Client: The target is a nuclear transport factor 2 family protein from Flavobacterium: MKIKTVCADKMILQSISESSVKGNKLSNESAAEFYKSIATIPSTMKFQEKILSYNIQIDGTMAHVWTPYEFYLNDKLSHTGVNTFTLFKEKDSWKIIYLIDTRRK

The starting antibody Fv, with heavy (HC) and light (LC) chains each numbered sequentially, is: VH: EVQLQQSGAELVKPGASVKLSCTASGFFSKYLLIHWVKQRPEQGLEWIGRILVGYDDIKYDPKFQGKATITADTSSNSAYLQLSSLTSEDTAVYYCSREEGKRPFPYWGQGTLVTVSA VL: DIQMTQSPSSLSASLGGKVTITCKASQDIKNRLAWYQHKPGKGPRLLIHYASTLLPGIPSRFSGSGSGRDYSFSISNLEPEDIATYYCLQSSSGSTFGGGTKLEIK

Here is the predicted structure of the unmutated complex.
């Protein structure tokens, strides 16, 4: 999935991994780490995220988006979960200020 | 700027197992793709397999299926190569390499010598 | 399963000269071909990727060309530091090294 990023400078990113073997873990990533990691994506790997649905709620200049997803590596299912986005409308554009997802195999 | 540090040389007996490590320094990414390569004395390079560390996605060359086991530990930025049922044919230098972007294998570790001797 | 045939297996040349090494793939690898220099006691050094693109810091006397199944690598103006074994690597489907070419200076 190509990320058309309109991300706030101080965007907060978190991820929850769920595993019956390794337990549930919360991780944090800075926006800077996220951008830097995108540049390292190996060209020999095919990454694909299928968004299954969108649930969007808007209150003024705030939006919340709930997207169940399936994630594929080289056409094989890797994990599933839900992305949640909190956005702020700055002038004429919506910017992601907070992202947390879940992932499970 | 990225460096890969490999574990030290191993002297092991036939039939045993050995586990080699490769630790990436510098920027850690969930897209870290680590390859393992074998070179026997007076032989060419052989690709063993690779792991996409943040996704625990592993692929082996068929020749190494059953011989090699590749694992990783994201908390330590490390990948591991375990070799089982060692024979003299496993005596070799084992390299790890990091793939970055569009450049295959741009960063290599210094190599680990494994000597299988009775 | 892609096989790589690299020729020659060894090569002897004079300082200041030029050498050419070839790799032939068993199928089209769409320029996903790299060239490495390997010296004893060190990890291999990537010289060229995507058939013809030099890495930063690699002297222009190294060059690569080719497409489809047929690829070439050349070193011009040979220097003593070029004594090494050279390998091609395809990364179109899995990864496969060529058999290598040992370069000596006579």
């Amino acid at each position: 999935m190509k990320i058309k990023t309109v991300c706030a400078d101080k965007m907060i990113l978190q991820s929850i991994s769920e595993s019956s073997v390794k337990g549930n873990k919360l991780s944090n990533e800075s926006a800077a780490e996220f951008y830097k990691s995108i540049a390292t994506i190996p060209s020999t790997m095919k990454f694909q995220e299928k968004i299954l649905s969108y649930n969007i709620q808007i209150d003024g200049t705030m939006a919340h988006v709930w997207t169940p997803y399936e994630f594929y590596l080289n056409d094989k299912l890797s994990h599933t979960g839900v992305n949640t986005f909190t956005l702020f409308k700055e002038k004429d554009s919506w910017k992601i200020i907070y992202l947390i997802d879940t992932r499970r195999k | 700027e990225v460096q890969l540090q490999q574990s030290g040389a191993e002297l092991v007996k036939p039939g045993a197992s050995v586990k080699l490590s490769c630790t990436a320094s510098g920027f850690f990414s969930k897209y870290l793709l680590i390859h393992w390569v074998k070179q026997r004395p007076e032989q060419g390079l052989e690709w063993i397999g690779r792991i996409l560390v943040g996704y625990d996605d592993i692929k082996y060359d068929p020749k190494f299926q059953g011989k090699a086991t590749i694992t990783a530990d994201t908390s330590s930025n490390s990948a591991y190569l375990q070799l089982s049922s060692l024979t003299s044919e496993d005596t070799a230098v084992y390299y790890c390499s990091r793939e970055e972007g569009k450049r295959p294998f741009p960063y290599w570790g210094q190599g680990t010598l494994v000597t299988v001797s009775a | 399963d892609i096989q790589m045939t690299q020729s020659p297996s060894s090569l002897s040349a004079s300082l200041g000269g030029k050498v050419t090494i070839t790799c032939k793939a068993s199928q089209d690898i769409k320029n996903r071909l790299a060239w490495y220099q390997h010296k004893p006691g060190k990890g291999p050094r990537l010289l060229i990727h995507y058939a013809s693109t030099l890495l930063p810091g690699i002297p222009s006397r190294f060059s690569g060309s080719g497409s489809g199944r047929d690829y070439s690598f050349s070193i011009s103006n040979l220097e003593p530091e070029d004594i090494a074994t050279y390998y091609c690597l395809q990364s179109s489907s899995g990864s496969t090294f060529g058999g290598g070419t040992k370069l000596e200076i006579k």

Consultant: All structures and binding changes here are computational predictions, not measurements.

Client: What does HC p.Tyr55Arg + LC p.Arg32Tyr do?

Consultant: It ranks far lower than the start. HC Tyr55 originally nestles against target Phe47, Phe71, Leu73 and His79, while LC Arg32 only grazes the target. That largely hydrophobic patch probably suits a charged arginine poorly, but the mutant has no reliable pose to confirm this.

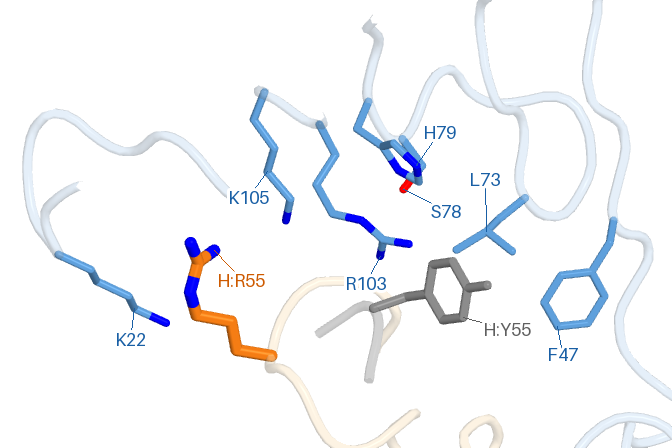
HC p.Tyr55Arg overlaid on the earlier pose, with the old side chain gray, the new orange, and target residues including Phe47, Leu73 and His79 blue. In every panel, a dashed line is a polar contact in that particular model; a bond that most other predictions lack is treated as absent in the text.

Client: And HC p.Tyr31Lys + p.Tyr55Asn?

Consultant: This is predicted to bind far worse. HC Tyr31 normally rests on target Ser37, Ile41 and Phe47, so two rings around Phe47 give way to polar side chains. Lost hydrophobic packing is a plausible cause, though the new contacts are uncertain.

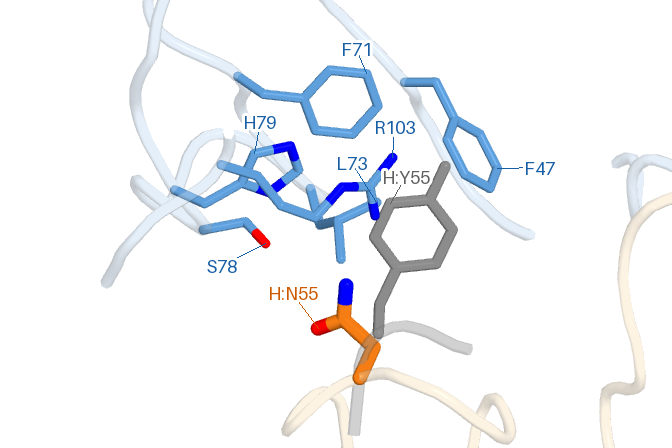
HC p.Tyr55Asn overlaid on the earlier pose beside target Phe47, Phe71, Leu73 and His79.

Client: How about HC p.Arg50Leu + p.Asp56Pro?

Consultant: The calculation strongly disfavors it and cannot place it with confidence. In the starting design, HC Arg50 lies against target Met45 and HC Asp56 brushes target Lys105. Leucine may lack arginine's reach, or proline may distort CDR-H2.

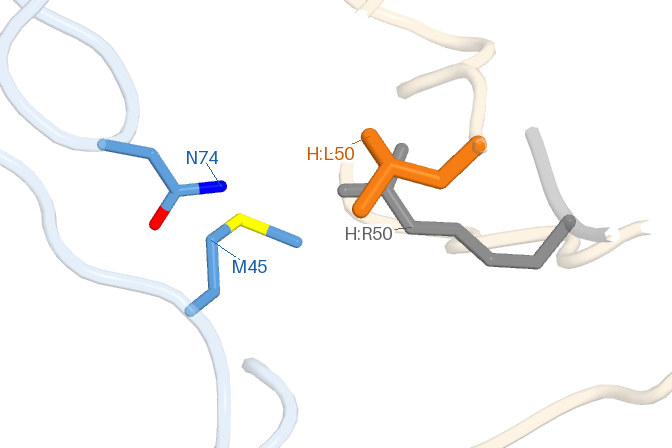
HC p.Arg50Leu with target Met45 and Asn74.

Client: What happens with HC p.Tyr31Val + p.Glu99Asp?

Consultant: It ranks lower, with no dependable pose. Both side chains shrink: valine may not cover the tyrosine's patch, and aspartate may fall short of target Thr44, to which HC Glu99 hydrogen-bonds. Keeping a charge need not keep a contact.

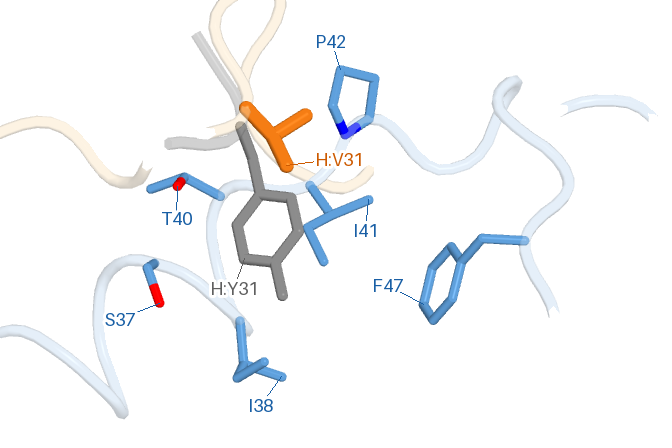
HC p.Tyr31Val with target Ser37, Ile41 and Phe47.

Client: And HC p.Leu33Trp + LC p.Arg32Leu?

Consultant: These are predicted to impair binding greatly. HC Leu33 sits against target Pro42, where tryptophan may be too bulky, and LC Arg32 borders the polar target residues Ser43 and Thr44. Without a trustworthy pose, crowding remains a guess.

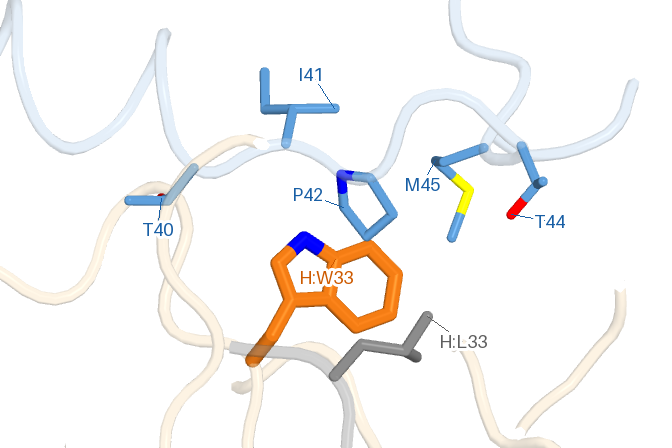
HC p.Leu33Trp with target Pro42, Thr44 and Met45.

Client: What about HC p.Gly54Tyr + p.Lys102Asp?

Consultant: It is predicted to bind better and becomes the working design. HC Tyr54 just reaches target Arg103, where glycine had no lasting contact, while HC Asp102 touches target Ser43 less than lysine did. The benefit may be indirect: HC Glu100 now packs against target Thr40, HC Gly101 forms a backbone hydrogen bond with that threonine, and LC Arg32 hydrogen-bonds to target Ser43.

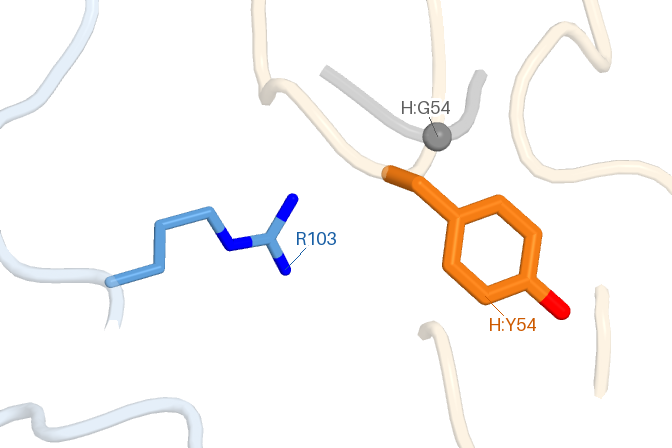
HC p.Gly54Tyr with target Arg103.

Client: How does HC p.Val53Pro + p.Pro106Leu fare?

Consultant: It ranks higher, and both mutations join the working design. Neither position has a steady target contact before or after. However, HC Tyr54 gains a hydrogen bond to target Arg103, and HC Ser29 settles against target Ser37. Proline may steady CDR-H2, but the two mutations' effects cannot be separated.

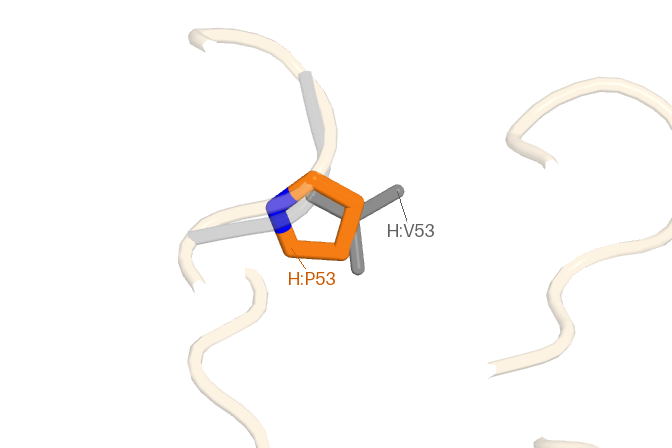
HC p.Val53Pro, with no target residue close enough to draw.

Client: And HC p.Leu33Phe + p.Tyr55Trp?

Consultant: The calculation disfavors it. HC residue 33 trades target Pro42 for Met45, and HC Trp55 loses target Leu73 and a backbone hydrogen bond to Lys105. HC Tyr31 and Leu52 also leave target Phe47, suggesting that extra bulk disturbs neighboring packing.

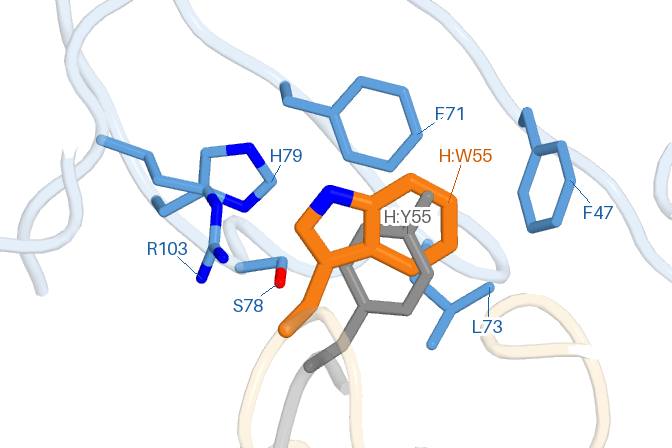
HC p.Tyr55Trp with target Phe47, Phe71, Leu73 and His79.

Client: What of HC p.Tyr31Phe + p.Tyr54Ala?

Consultant: That mutant is predicted to bind worse. HC Phe31 keeps most of the tyrosine's packing, whereas HC Ala54 gives up both packing and hydrogen bonds with target Arg103. That loss seems the likelier cause, since a tyrosine offers arginine a flat ring and a hydroxyl.

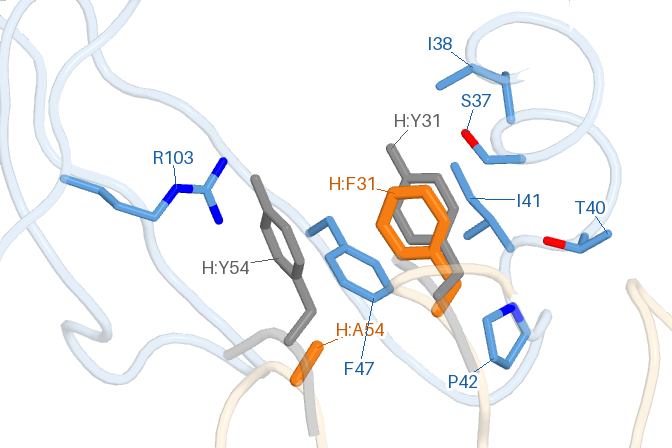
HC p.Tyr31Phe + p.Tyr54Ala with target Ser37, Ile41, Phe47 and Arg103.

Client: And HC p.Tyr54Glu + p.Gly101Arg?

Consultant: It ranks far lower, even though HC Glu54 forms a salt bridge with target Arg103. HC Arg101 bonds to the backbone of target Ala39 and Ile41, replacing glycine's backbone bond to Ser43. Meanwhile, HC Leu33 loses target Pro42 and HC Leu52 loses target Phe47. New polar contacts apparently cannot make up for the lost fit.

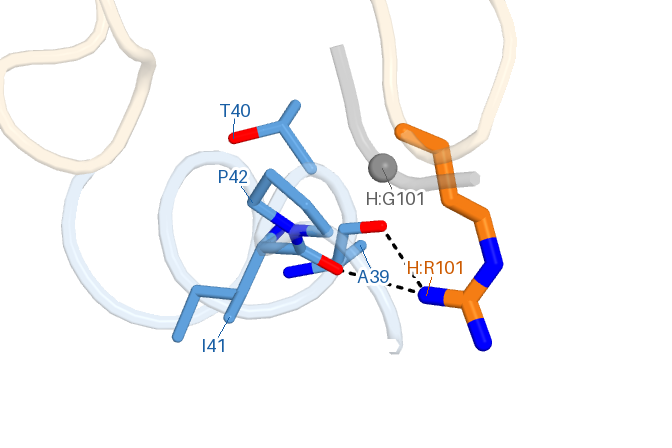
HC p.Gly101Arg with target Ala39, Thr40, Ile41 and Pro42.

Client: What does HC p.Tyr54Ala + p.Asp56Gly give?

Consultant: It is predicted to impair binding severely, and its pose is unresolved. Alanine again removes the ring that meets target Arg103. HC Asp56 only skims target Lys22 and Lys105, but glycine might loosen the loop or forfeit some charge attraction.

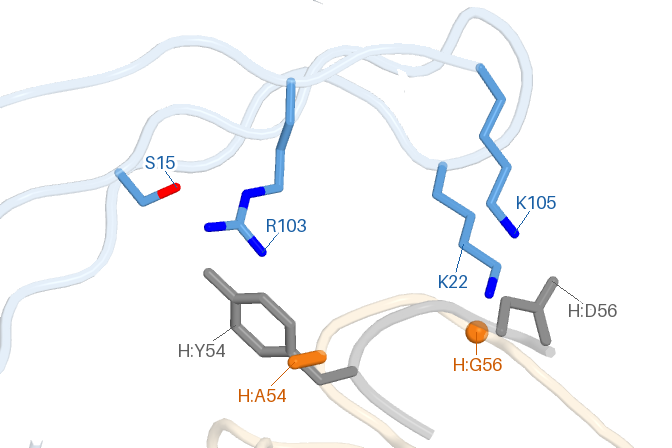
HC p.Tyr54Ala + p.Asp56Gly with target Lys22, Arg103 and Lys105.

Client: How about HC p.Glu99Leu + p.Asp102Arg?

Consultant: This pair ranks lower. HC Leu99 meets target Pro42 but cannot keep glutamate's hydrogen bond to Thr44. Although HC Arg102 gains packing against target Ser43, HC Tyr54 and Tyr55 each lose a hydrogen bond, to target Arg103 and Lys105 respectively. Those losses probably outweigh the gains.

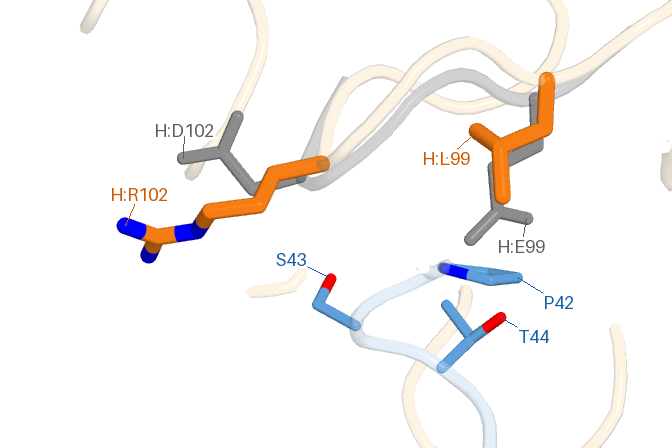
HC p.Glu99Leu + p.Asp102Arg with target Pro42, Ser43 and Thr44.

Client: And HC p.Tyr55Leu + p.Gly101Phe?

Consultant: It is disfavored by the calculation. HC Leu55 retains target Phe47 and Phe71 but misses Leu73 and His79, so hydrophobicity alone may not replace tyrosine's shape. HC Phe101 makes only glancing contacts and lacks glycine's backbone bond to target Ser43.

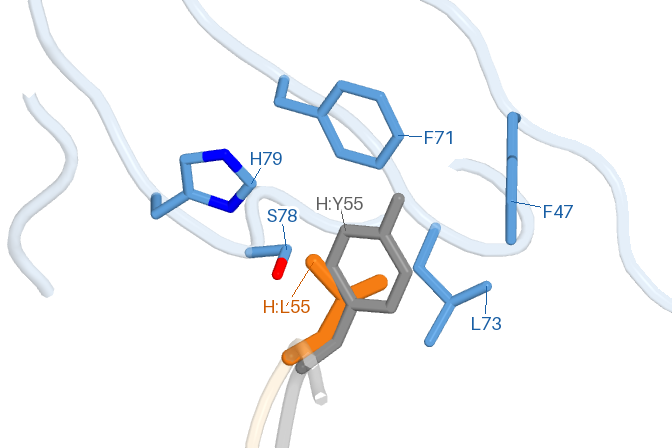
HC p.Tyr55Leu with target Phe47, Phe71, Leu73 and His79.

Client: What happens with HC p.Phe27Asn + p.Asp102Gln?

Consultant: The mutant is predicted to bind worse. HC Phe27 lies along a target helix at Glu33, Lys36 and Ser37, and asparagine holds none of these contacts. HC Ser29 also slips off target Ser37. HC Gln102 adds a hydrogen bond to target Ser43, seemingly too little to compensate.

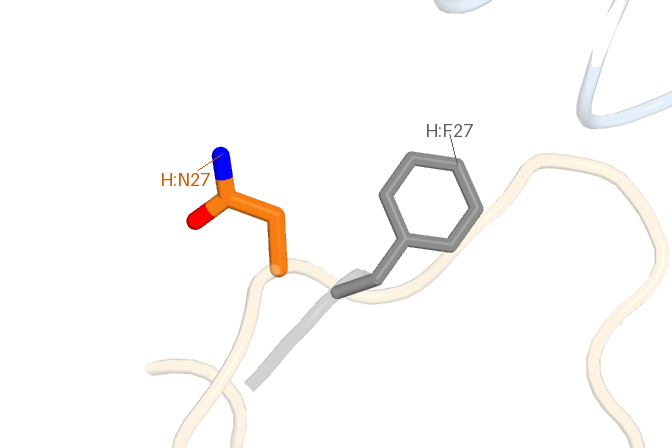
HC p.Phe27Asn, with the old binder overlaid on the new pose and no target residue within drawing range.

Client: And HC p.Ser29Asp + p.Leu52Glu?

Consultant: It ranks far lower and yields no credible pose. In the working design, HC Ser29 hydrogen-bonds to target Thr40, and HC Leu52 presses against target Phe47 and Leu73. Burying a carboxylate against those hydrophobic residues is probably costly, though either mutation could be responsible.

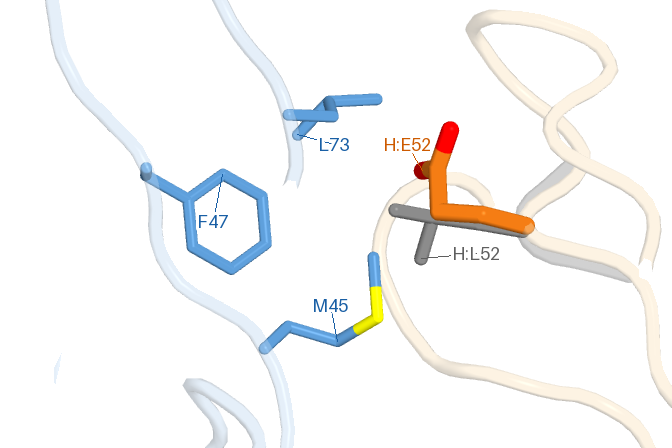
HC p.Leu52Glu overlaid on the earlier pose beside target Met45, Phe47 and Leu73.

Client: What about LC p.Ser91Tyr + p.Ser95Tyr?

Consultant: The calculation favors it, so the working design takes both. The serines made little or no contact, whereas both tyrosines pack against target Thr44, and LC Tyr95 hydrogen-bonds to it. HC Asp102 also gains packing and a hydrogen bond with target Ser43. The larger side chains appear to fill a gap between CDR-L3 and this target loop.

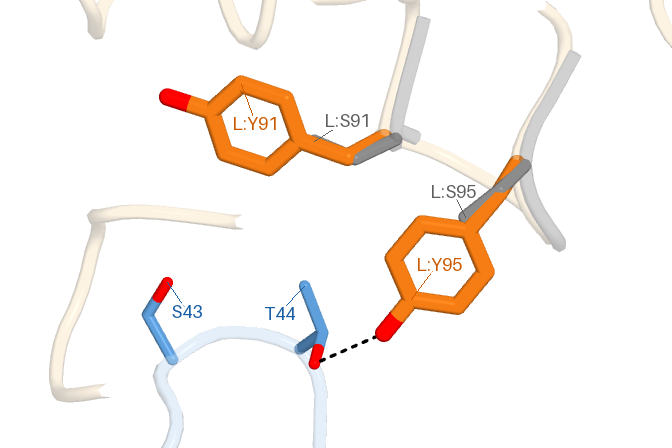
LC p.Ser91Tyr + p.Ser95Tyr with target Ser43 and Thr44.

Client: And HC p.Arg50Val + p.Leu52Phe?

Consultant: It is predicted to bind far worse. HC Val50 loses target Met45, although HC Phe52 picks it up while keeping Phe47 and Leu73. Target Ser43 also loses its packing with HC Asp102 and its hydrogen bond with LC Arg32. Both mutants that shorten HC Arg50 fare badly, hinting that its reach or charge matters, but neither isolates it.

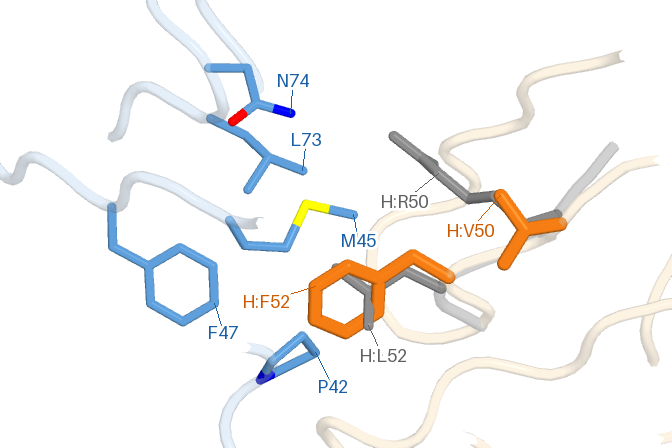
HC p.Arg50Val + p.Leu52Phe with target Met45, Phe47 and Leu73.

Client: Which design ranks highest overall?

Consultant: The one carrying HC p.Val53Pro + p.Gly54Tyr + p.Lys102Asp + p.Pro106Leu and LC p.Ser91Tyr + p.Ser95Tyr. It is predicted to bind far better than the start, with moderate confidence in the modelled interface. Its sequence is: VH: EVQLQQSGAELVKPGASVKLSCTASGFFSKYLLIHWVKQRPEQGLEWIGRILPYYDDIKYDPKFQGKATITADTSSNSAYLQLSSLTSEDTAVYYCSREEGDRPFLYWGQGTLVTVSA VL: DIQMTQSPSSLSASLGGKVTITCKASQDIKNRLAWYQHKPGKGPRLLIHYASTLLPGIPSRFSGSGSGRDYSFSISNLEPEDIATYYCLQYSSGYTFGGGTKLEIK

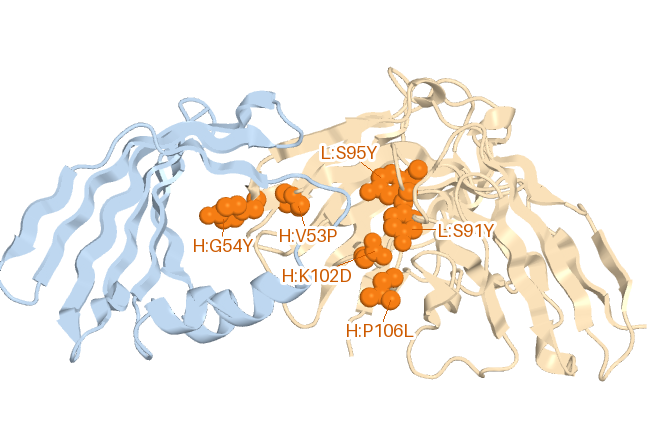
The whole final complex, with the target pale blue, the binder pale orange and side chains that differ from the start as orange spheres.

Client: So what does this target want from a binder?

Consultant: The predictions favor fitted hydrophobic packing around target Phe47 and Leu73, supplied by HC Tyr31, Leu52 and Tyr55. Around that core, they favor an aromatic HC Phe27 on the target helix, a modestly sized HC Leu33 at target Pro42, a long HC Arg50 at target Met45, and HC Tyr54 against target Arg103.

Along target Thr40 to Thr44, they favor hydrogen bonds from HC Glu99, HC Asp102, the HC Gly101 backbone and LC Arg32, with LC Tyr91 and Tyr95 adding packing.

They disfavor charged side chains in the hydrophobic core, extra bulk at HC positions 33, 55 and 101, and loss of the rings at HC positions 27, 31, 54 and 55. Because every mutant pairs two mutations, each single-position preference remains an inference.